The target is an Actinomycetota protein containing a pyridoxamine 5'-phosphate oxidase N-terminal domain: MAETIIPESHHDLVTSSTVALSTLNDDGTIQTTAVWVLLDDDGVLRTSLAKGRVKYNNLVARPTATLFAIAPDDPFHTLEVRANVDIVDDDPERTFMSRLIATYGRTLESMASQAAEDRVVVSLNPIRVRHT

The starting design is a 70-residue minibinder: MDKEELVREFREVLDKLLPYAIDSDDHPGLLFMIAAGYVKLKKEGEPDFVKEIREFLKEFKKLLAEIEAR

Predicted structure:
Amino acid sequence: MAETIIPESHHDLVTSSTVALSTLNDDGTIQTTAVWVLLDDDGVLRTSLAKGRVKYNNLVARPTATLFAIAPDDPFHTLEVRANVDIVDDDPERTFMSRLIATYGRTLESMASQAAEDRVVVSLNPIRVRHT
Amino acid sequence: MDKEELVREFREVLDKLLPYAIDSDDHPGLLFMIAAGYVKLKKEGEPDFVKEIREFLKEFKKLLAEIEAR
């Protein structure tokens, strides 16, 4: 399979999933935190971040990330995506956030304080994919 | 507490934890813990369901209280 393509067998790990996202700190250490991701309708892998998060600042300064996911009920079903990142410096009307959180059964109303933060849309463009 | 009330309370605690978890720097694993909670809820028909939900609920309530106390 192509090194830069997420195989269809593993789309479940990035469609309605919690994943570990790793970004590079200024000092060369790595921050790893859990985030939600969406393999969006156009086939692009995206997440929503508030400005001011450490991971946001890391991606602005060094636009690379690694995503890692393990199926919560199957330890033999894993995905690693190393990616270059593009940031859209707004999420007007929280349109992307609304799509993302809907896959988890949430609405903008139920997450109003997060929706009120200054938020960006992050696209992860895979440069290396591994799976098991 | 009956099973329906236990499940309702469990969902409520997960919903209260979620705002602290989304894209958080401060609680890096919390979103995984919440996901595990929802996996447990899908197992309603299994023999140890009520026992496991009660045990997980205790831990999630303790965690929520700790987070809210800050």

The binder meets the site with two helices and the loop between them. Helix 1 lies against target Trp36 and Arg106. The loop reaches a basic patch formed by target Arg53, Lys55 and Arg119, and helix 2 covers target Thr18 to Ala20, Ala34 to Trp36, and Pro72. All structures and outcomes here are computed, and none has been confirmed by experiment. Each mutant is made from the current lead, initially the starting design, and compared with it.

## Leu31 to Val

Binder Leu31, in helix 2, rests against target Thr18, Ala34, Val35 and Trp36. With Val in its place, the modelled complex seems far more loosely bound. No reliable pose emerges, so the new contacts are unknown. The shorter, β-branched valine may fail to reach across this patch, and it is also less suited to a helix.

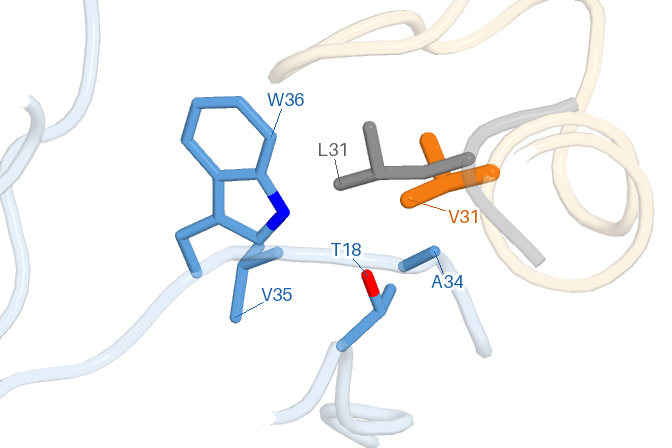
Leu31 to Val, with the old side chain in gray, the new one in orange, and target Thr18, Ala34, Val35 and Trp36 in blue. These views use one predicted model apiece and draw its polar contacts as dashes; the text follows the consensus of the predictions, so the two can differ.

## Leu18 to Ile

In helix 1, binder Leu18 touches target Trp36 and Arg106. The Ile mutant is predicted to perform better against the target than the current lead. Isoleucine keeps both partners and adds target Met111, suggesting that its branching fits this surface more closely. The mutation is carried forward.

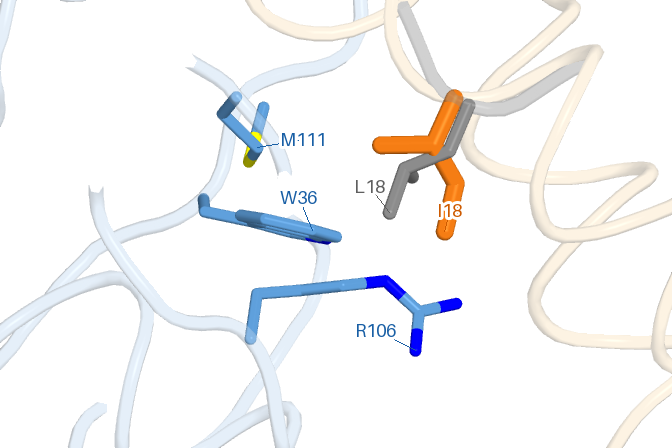
Leu18 to Ile, beside target Trp36, Arg106 and Met111.

## Phe32 to Asn

Binder Phe32, in helix 2, lies over target Thr18, Val19, Ala20 and Ala34. Changing it to Asn is predicted to impair binding severely. The mutant cannot be placed with confidence. A small polar amide is probably a poor substitute for a ring covering this largely nonpolar surface.

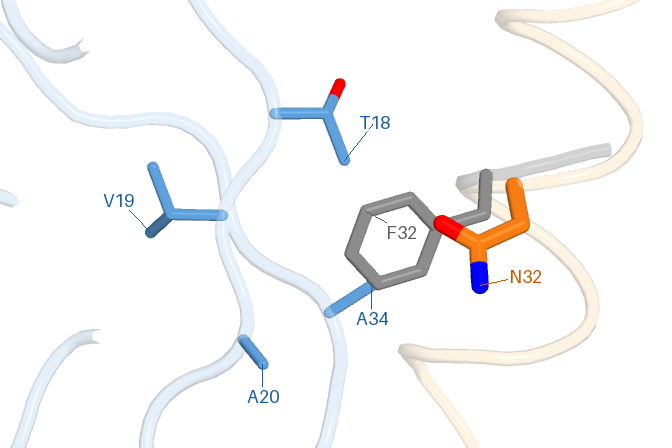
Phe32 to Asn, laid onto the earlier design's pose, with target Thr18, Val19, Ala20 and Ala34.

## Ile22 to Met

In the current lead, loop residue Ile22 contacts target Trp36 and Met111. Mutation to Met strongly favors binding in the prediction. Methionine gives up Trp36, keeps Met111 and reaches target Met97, Ile101 and Gln114, while the backbone of binder Pro19 gains a hydrogen bond to Gln114. The long, flexible side chain seems to enter a hydrophobic region beyond isoleucine's reach. This mutant becomes the current lead.

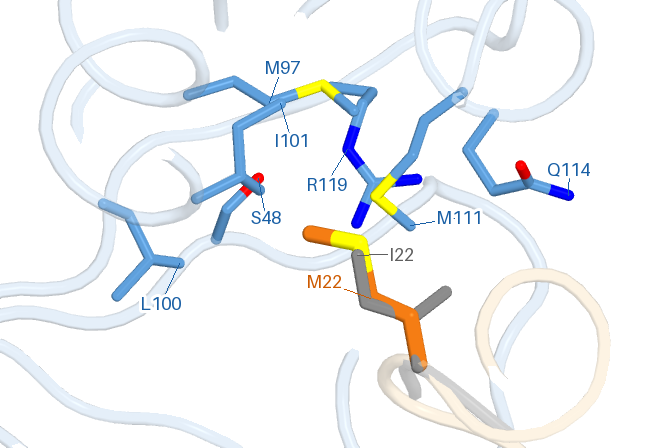
Ile22 to Met, among target residues including Met97, Ile101, Met111 and Gln114.

## Ser24 to Val

Ser24, in the binder loop, hydrogen bonds through its backbone to target Lys55. With Val here, the predicted complex seems much more loosely bound. Valine only grazes target Thr33, Arg53 and Lys55, the hydrogen bond is gone, and binder Met22 loses target Gln114. A branched side chain may distort the loop, so even a backbone contact can depend on residue type.

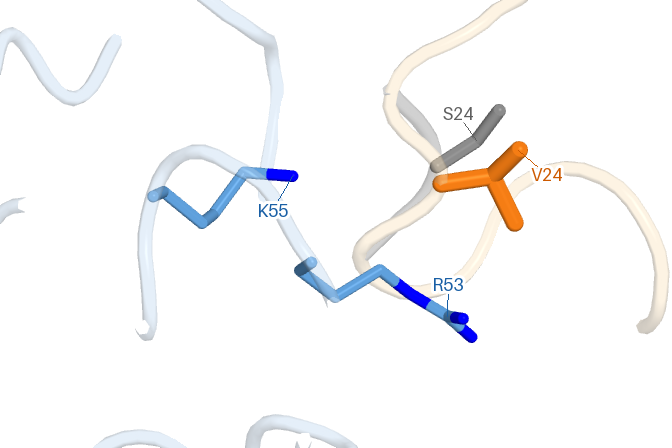
Ser24 to Val, near target Arg53 and Lys55.

## Leu31 to Trp

This mutation puts Trp where binder Leu31 meets target Thr18, Ala34, Val35 and Trp36. The mutant is computed to perform far worse than the current lead. Tryptophan hydrogen bonds to the backbone of target Ser17 and touches Thr18, Trp36 and Tyr104, but leaves Ala34 and Val35. Binder Met22 gains packing and a backbone hydrogen bond with target Trp36 but loses Ile101, while binder Ile18 and Pro19 lose target Met111 and Gln114, respectively. The large ring apparently shifts the interface. Taken with valine, this suggests a space sized for leucine.

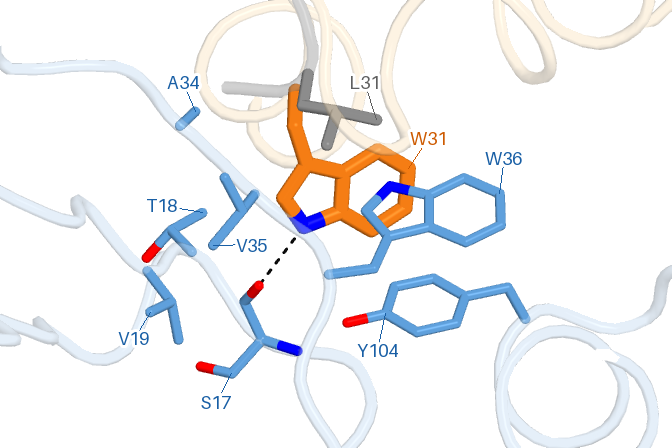
Leu31 to Trp, with target residues including Ser17, Thr18, Trp36 and Tyr104.

## Phe32 to His

Here His replaces binder Phe32 over target Thr18, Val19, Ala20 and Ala34. The mutation is expected to impair binding. Histidine makes only glancing contact with Thr18 and Ala34. The penalty is milder than with asparagine, consistent with a smaller, polar ring doing part of phenylalanine's job.

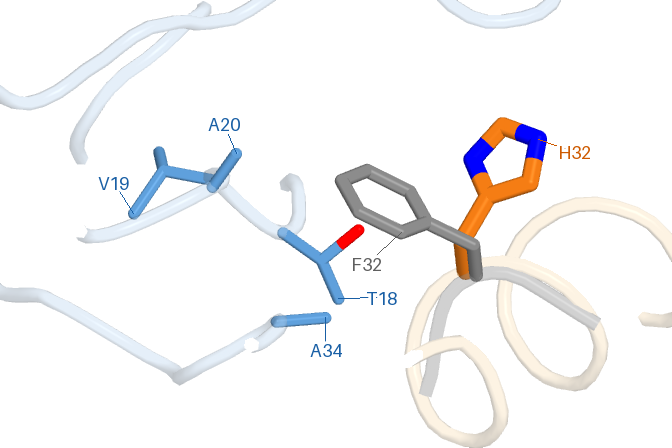
Phe32 to His, over target Thr18, Val19, Ala20 and Ala34.

## Asp25 to Leu

Binder loop residue Asp25 forms a salt bridge with target Lys55, hydrogen bonds to Gln31 and the Val54 backbone, and lies against Arg53 and Val54. Applied to the current lead, mutation to Leu strongly disfavors predicted binding. The pose is too uncertain to inspect. Leucine is similar in shape but has no charge or side-chain hydrogen bond acceptor, which likely explains the loss.

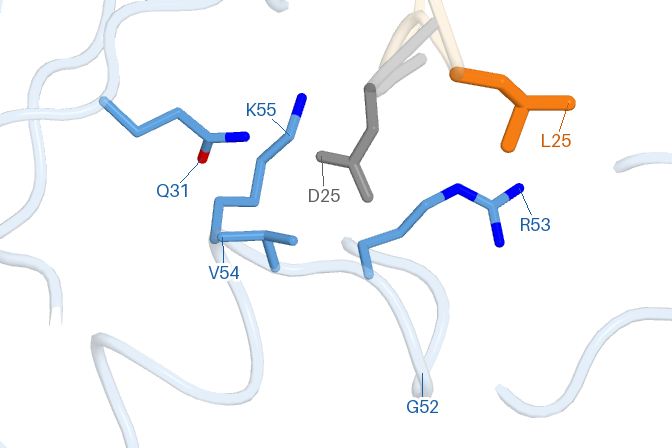
Asp25 to Leu, near target Gln31, Arg53, Val54 and Lys55.

## Asp25 to Val

Now Val replaces the same binder aspartate, the polar partner of target Gln31, Val54 and Lys55. The modelled complex seems far more loosely bound, and again no dependable pose results. Since nonpolar residues of different sizes both fare badly, the missing carboxylate is the likeliest cause.

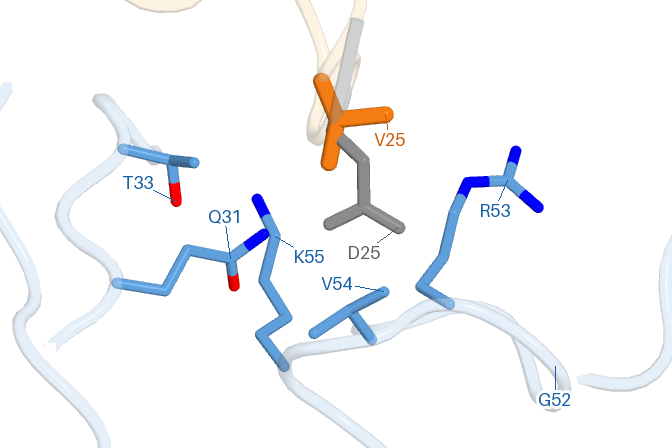
Asp25 to Val, near target Gln31, Thr33, Arg53, Val54 and Lys55.

## Asp15 to Glu

Binder Asp15, in helix 1, forms a salt bridge with target Arg106. The Glu mutant is predicted to perform on par with the current lead. The bridge persists, and binder Met22 picks up contact with target Trp36. The flexible arginine can presumably accommodate either acid. The lead keeps Asp15.

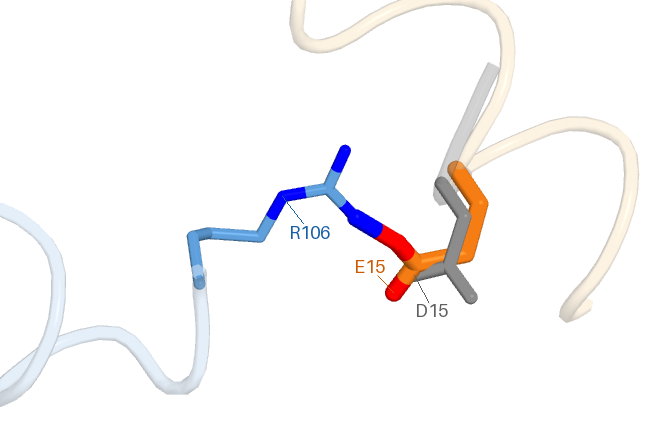
Asp15 to Glu, beside target Arg106.

## Ile18 to Glu

Binder Ile18 sits against target Trp36, Arg106 and Met111. Changing it to Glu is predicted to impair binding greatly. Glutamate still touches Trp36 and forms a salt bridge with Arg106, but loses Met111. The new ion pair probably cannot repay the lost packing and the cost of stripping water from a charge.

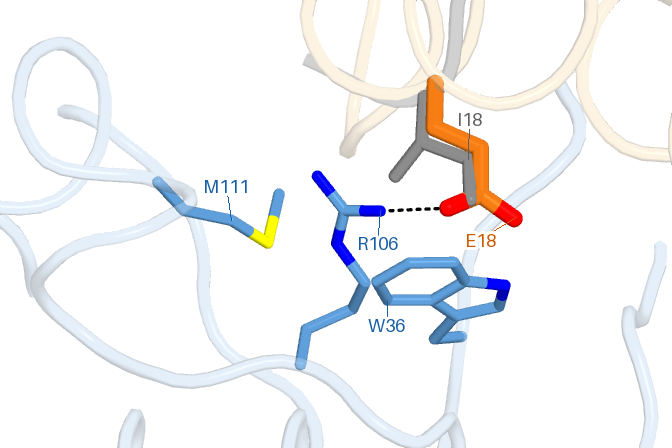
Ile18 to Glu, with target Trp36, Arg106 and Met111.

## Val39 to Phe

Binder Val39, in helix 2, touches target Pro72. Applied to the current lead, mutation to Phe is about neutral for computed binding. The ring contacts target Asp73 as well as Pro72, but this spot may be too peripheral for the extra contact to matter. Val39 stays.

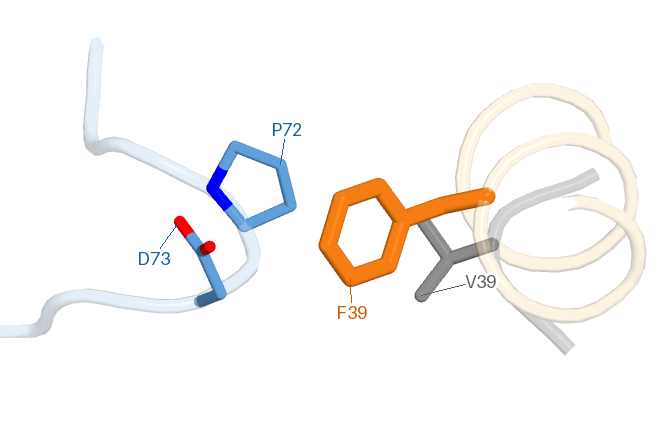
Val39 to Phe, beside target Pro72 and Asp73.

## Pro28 to Asp

Pro28, in the binder loop, rests on target Thr33 and shares a backbone-to-backbone hydrogen bond with Ala34. With Asp here, the predicted complex seems much more loosely bound. Both interactions survive, so the contacts do not explain the result. One possibility is that proline's rigidity holds the loop in its binding shape.

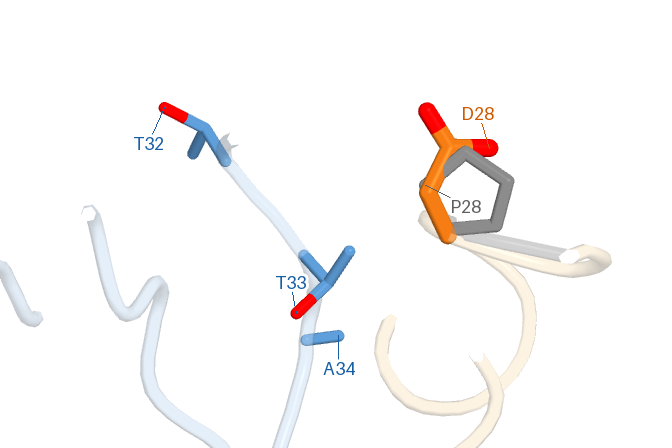
Pro28 to Asp, along target Thr32, Thr33 and Ala34.

## Lys61 to Arg

Binder Lys61, in helix 3, has no lasting contact with the target. The Arg mutant performs about as well as the current lead in the prediction. Arginine keeps the charge and also stays off the interface, which likely explains the lack of effect. It is not carried forward.

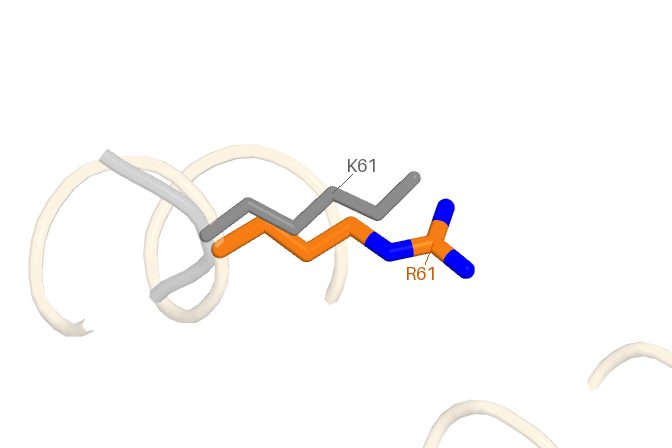
Lys61 to Arg, with no target residue close enough to draw.

## Pro28 to Phe

This mutant puts Phe where binder Pro28 meets target Thr33 and Ala34. The change is expected to impair binding severely. Phenylalanine still touches Thr33, but the backbone hydrogen bond to Ala34 disappears. Aspartate keeps that bond and also fares badly, so loss of the proline ring is the more plausible shared cause.

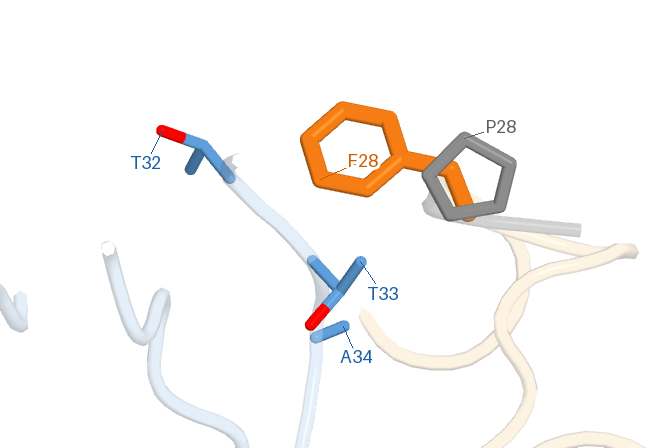
Pro28 to Phe, along target Thr32, Thr33 and Ala34.

## Val39 to Trp

Here Trp replaces binder Val39 next to target Pro72. In the current lead, the mutation is predicted to be roughly binding-neutral. Tryptophan touches target Pro72 and Asp73, and binder Met22 gains contact with target Trp36. As with phenylalanine, added bulk seems to bring no benefit, and the lead retains valine.

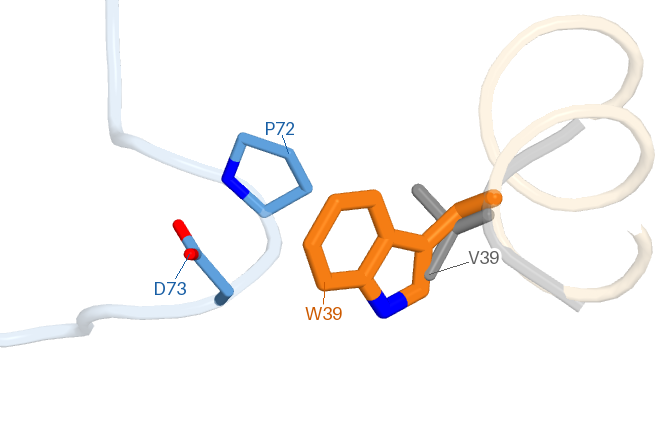
Val39 to Trp, beside target Pro72 and Asp73.

## Ala35 to Gln

Binder Ala35, in helix 2, only brushes target Thr18. With Gln here, the modelled complex seems more tightly bound. Glutamine hydrogen bonds to target Ser17 and the Thr18 backbone, and lies against Thr18 and Pro72. It appears to span a gap that alanine leaves open, bringing an amide to polar partners. This mutant becomes the current lead.

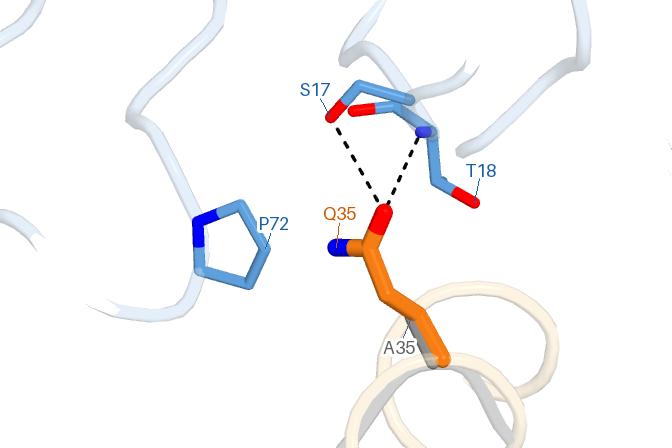
Ala35 to Gln, with target Ser17, Thr18 and Pro72.

## Leu41 to Ile

Binder Leu41 belongs to helix 2 but makes no consistent target contact. The Ile mutant is computed to perform on par with the current lead. Isoleucine does not engage the target either, so the interface is probably undisturbed. Leu41 stays.

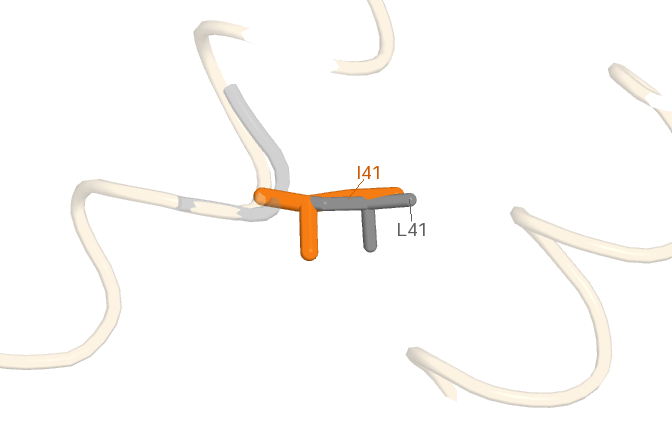
Leu41 to Ile, with no target residue near enough to show.

## Asp23 to Glu

Binder loop residue Asp23 forms salt bridges with target Arg53 and Arg119, touches Leu49 and Arg53, and hydrogen bonds to the Ala50 backbone. Its own backbone bonds to target Arg53 and Lys55, and the like charge of target Glu117 lies nearby. Mutation to Glu is predicted to impair binding. All these interactions remain, with added packing against Ala50, so the contacts offer no clear explanation. The longer chain may fit only with some strain. The lead keeps Asp23.

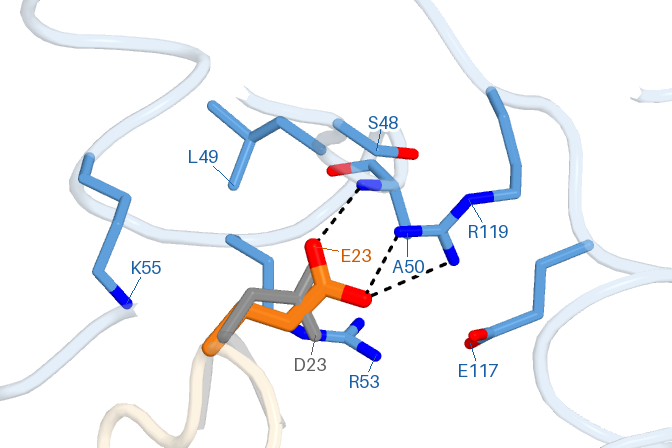
Asp23 to Glu, among target residues including Ala50, Arg53, Lys55, Glu117 and Arg119.

## What this target wants

The best design overall carries Leu18 to Ile, Ile22 to Met and Ala35 to Gln, and is predicted, with a confidently modelled interface, to bind far better than the start: MDKEELVREFREVLDKLIPYAMDSDDHPGLLFMIQAGYVKLKKEGEPDFVKEIREFLKEFKKLLAEIEAR

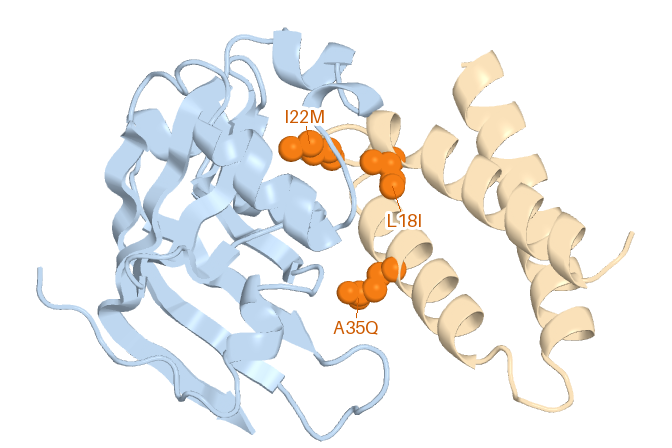
The final complex, with the target in pale blue, the binder in pale orange and the side chains that differ from the start as orange spheres.

The predictions favor closely fitted hydrophobic side chains at binder positions 18, 22, 31 and 32. Ile18 meets target Trp36 and Met111, and Met22, the largest predicted gain, extends to target Met97 and Ile101. Binder Leu31 and Phe32 cover the surface around target Thr18 and Ala34. The computed results argue against an acid at 18, a smaller or much larger residue at 31, and smaller polar residues at 32.

In the binder loop, the predictions favor aspartates at 23 and 25 facing the target's basic patch, with serine at 24 and proline at 28. They disfavor lengthening Asp23, putting valine at 24, making 25 nonpolar or replacing the proline. On the binder helices, they favor glutamine's long polar side chain at 35, reaching target Ser17 and Thr18, and accept either acid at 15 opposite target Arg106. Aromatic residues at binder position 39 and conservative mutations at 41 and 61 leave predicted binding about the same.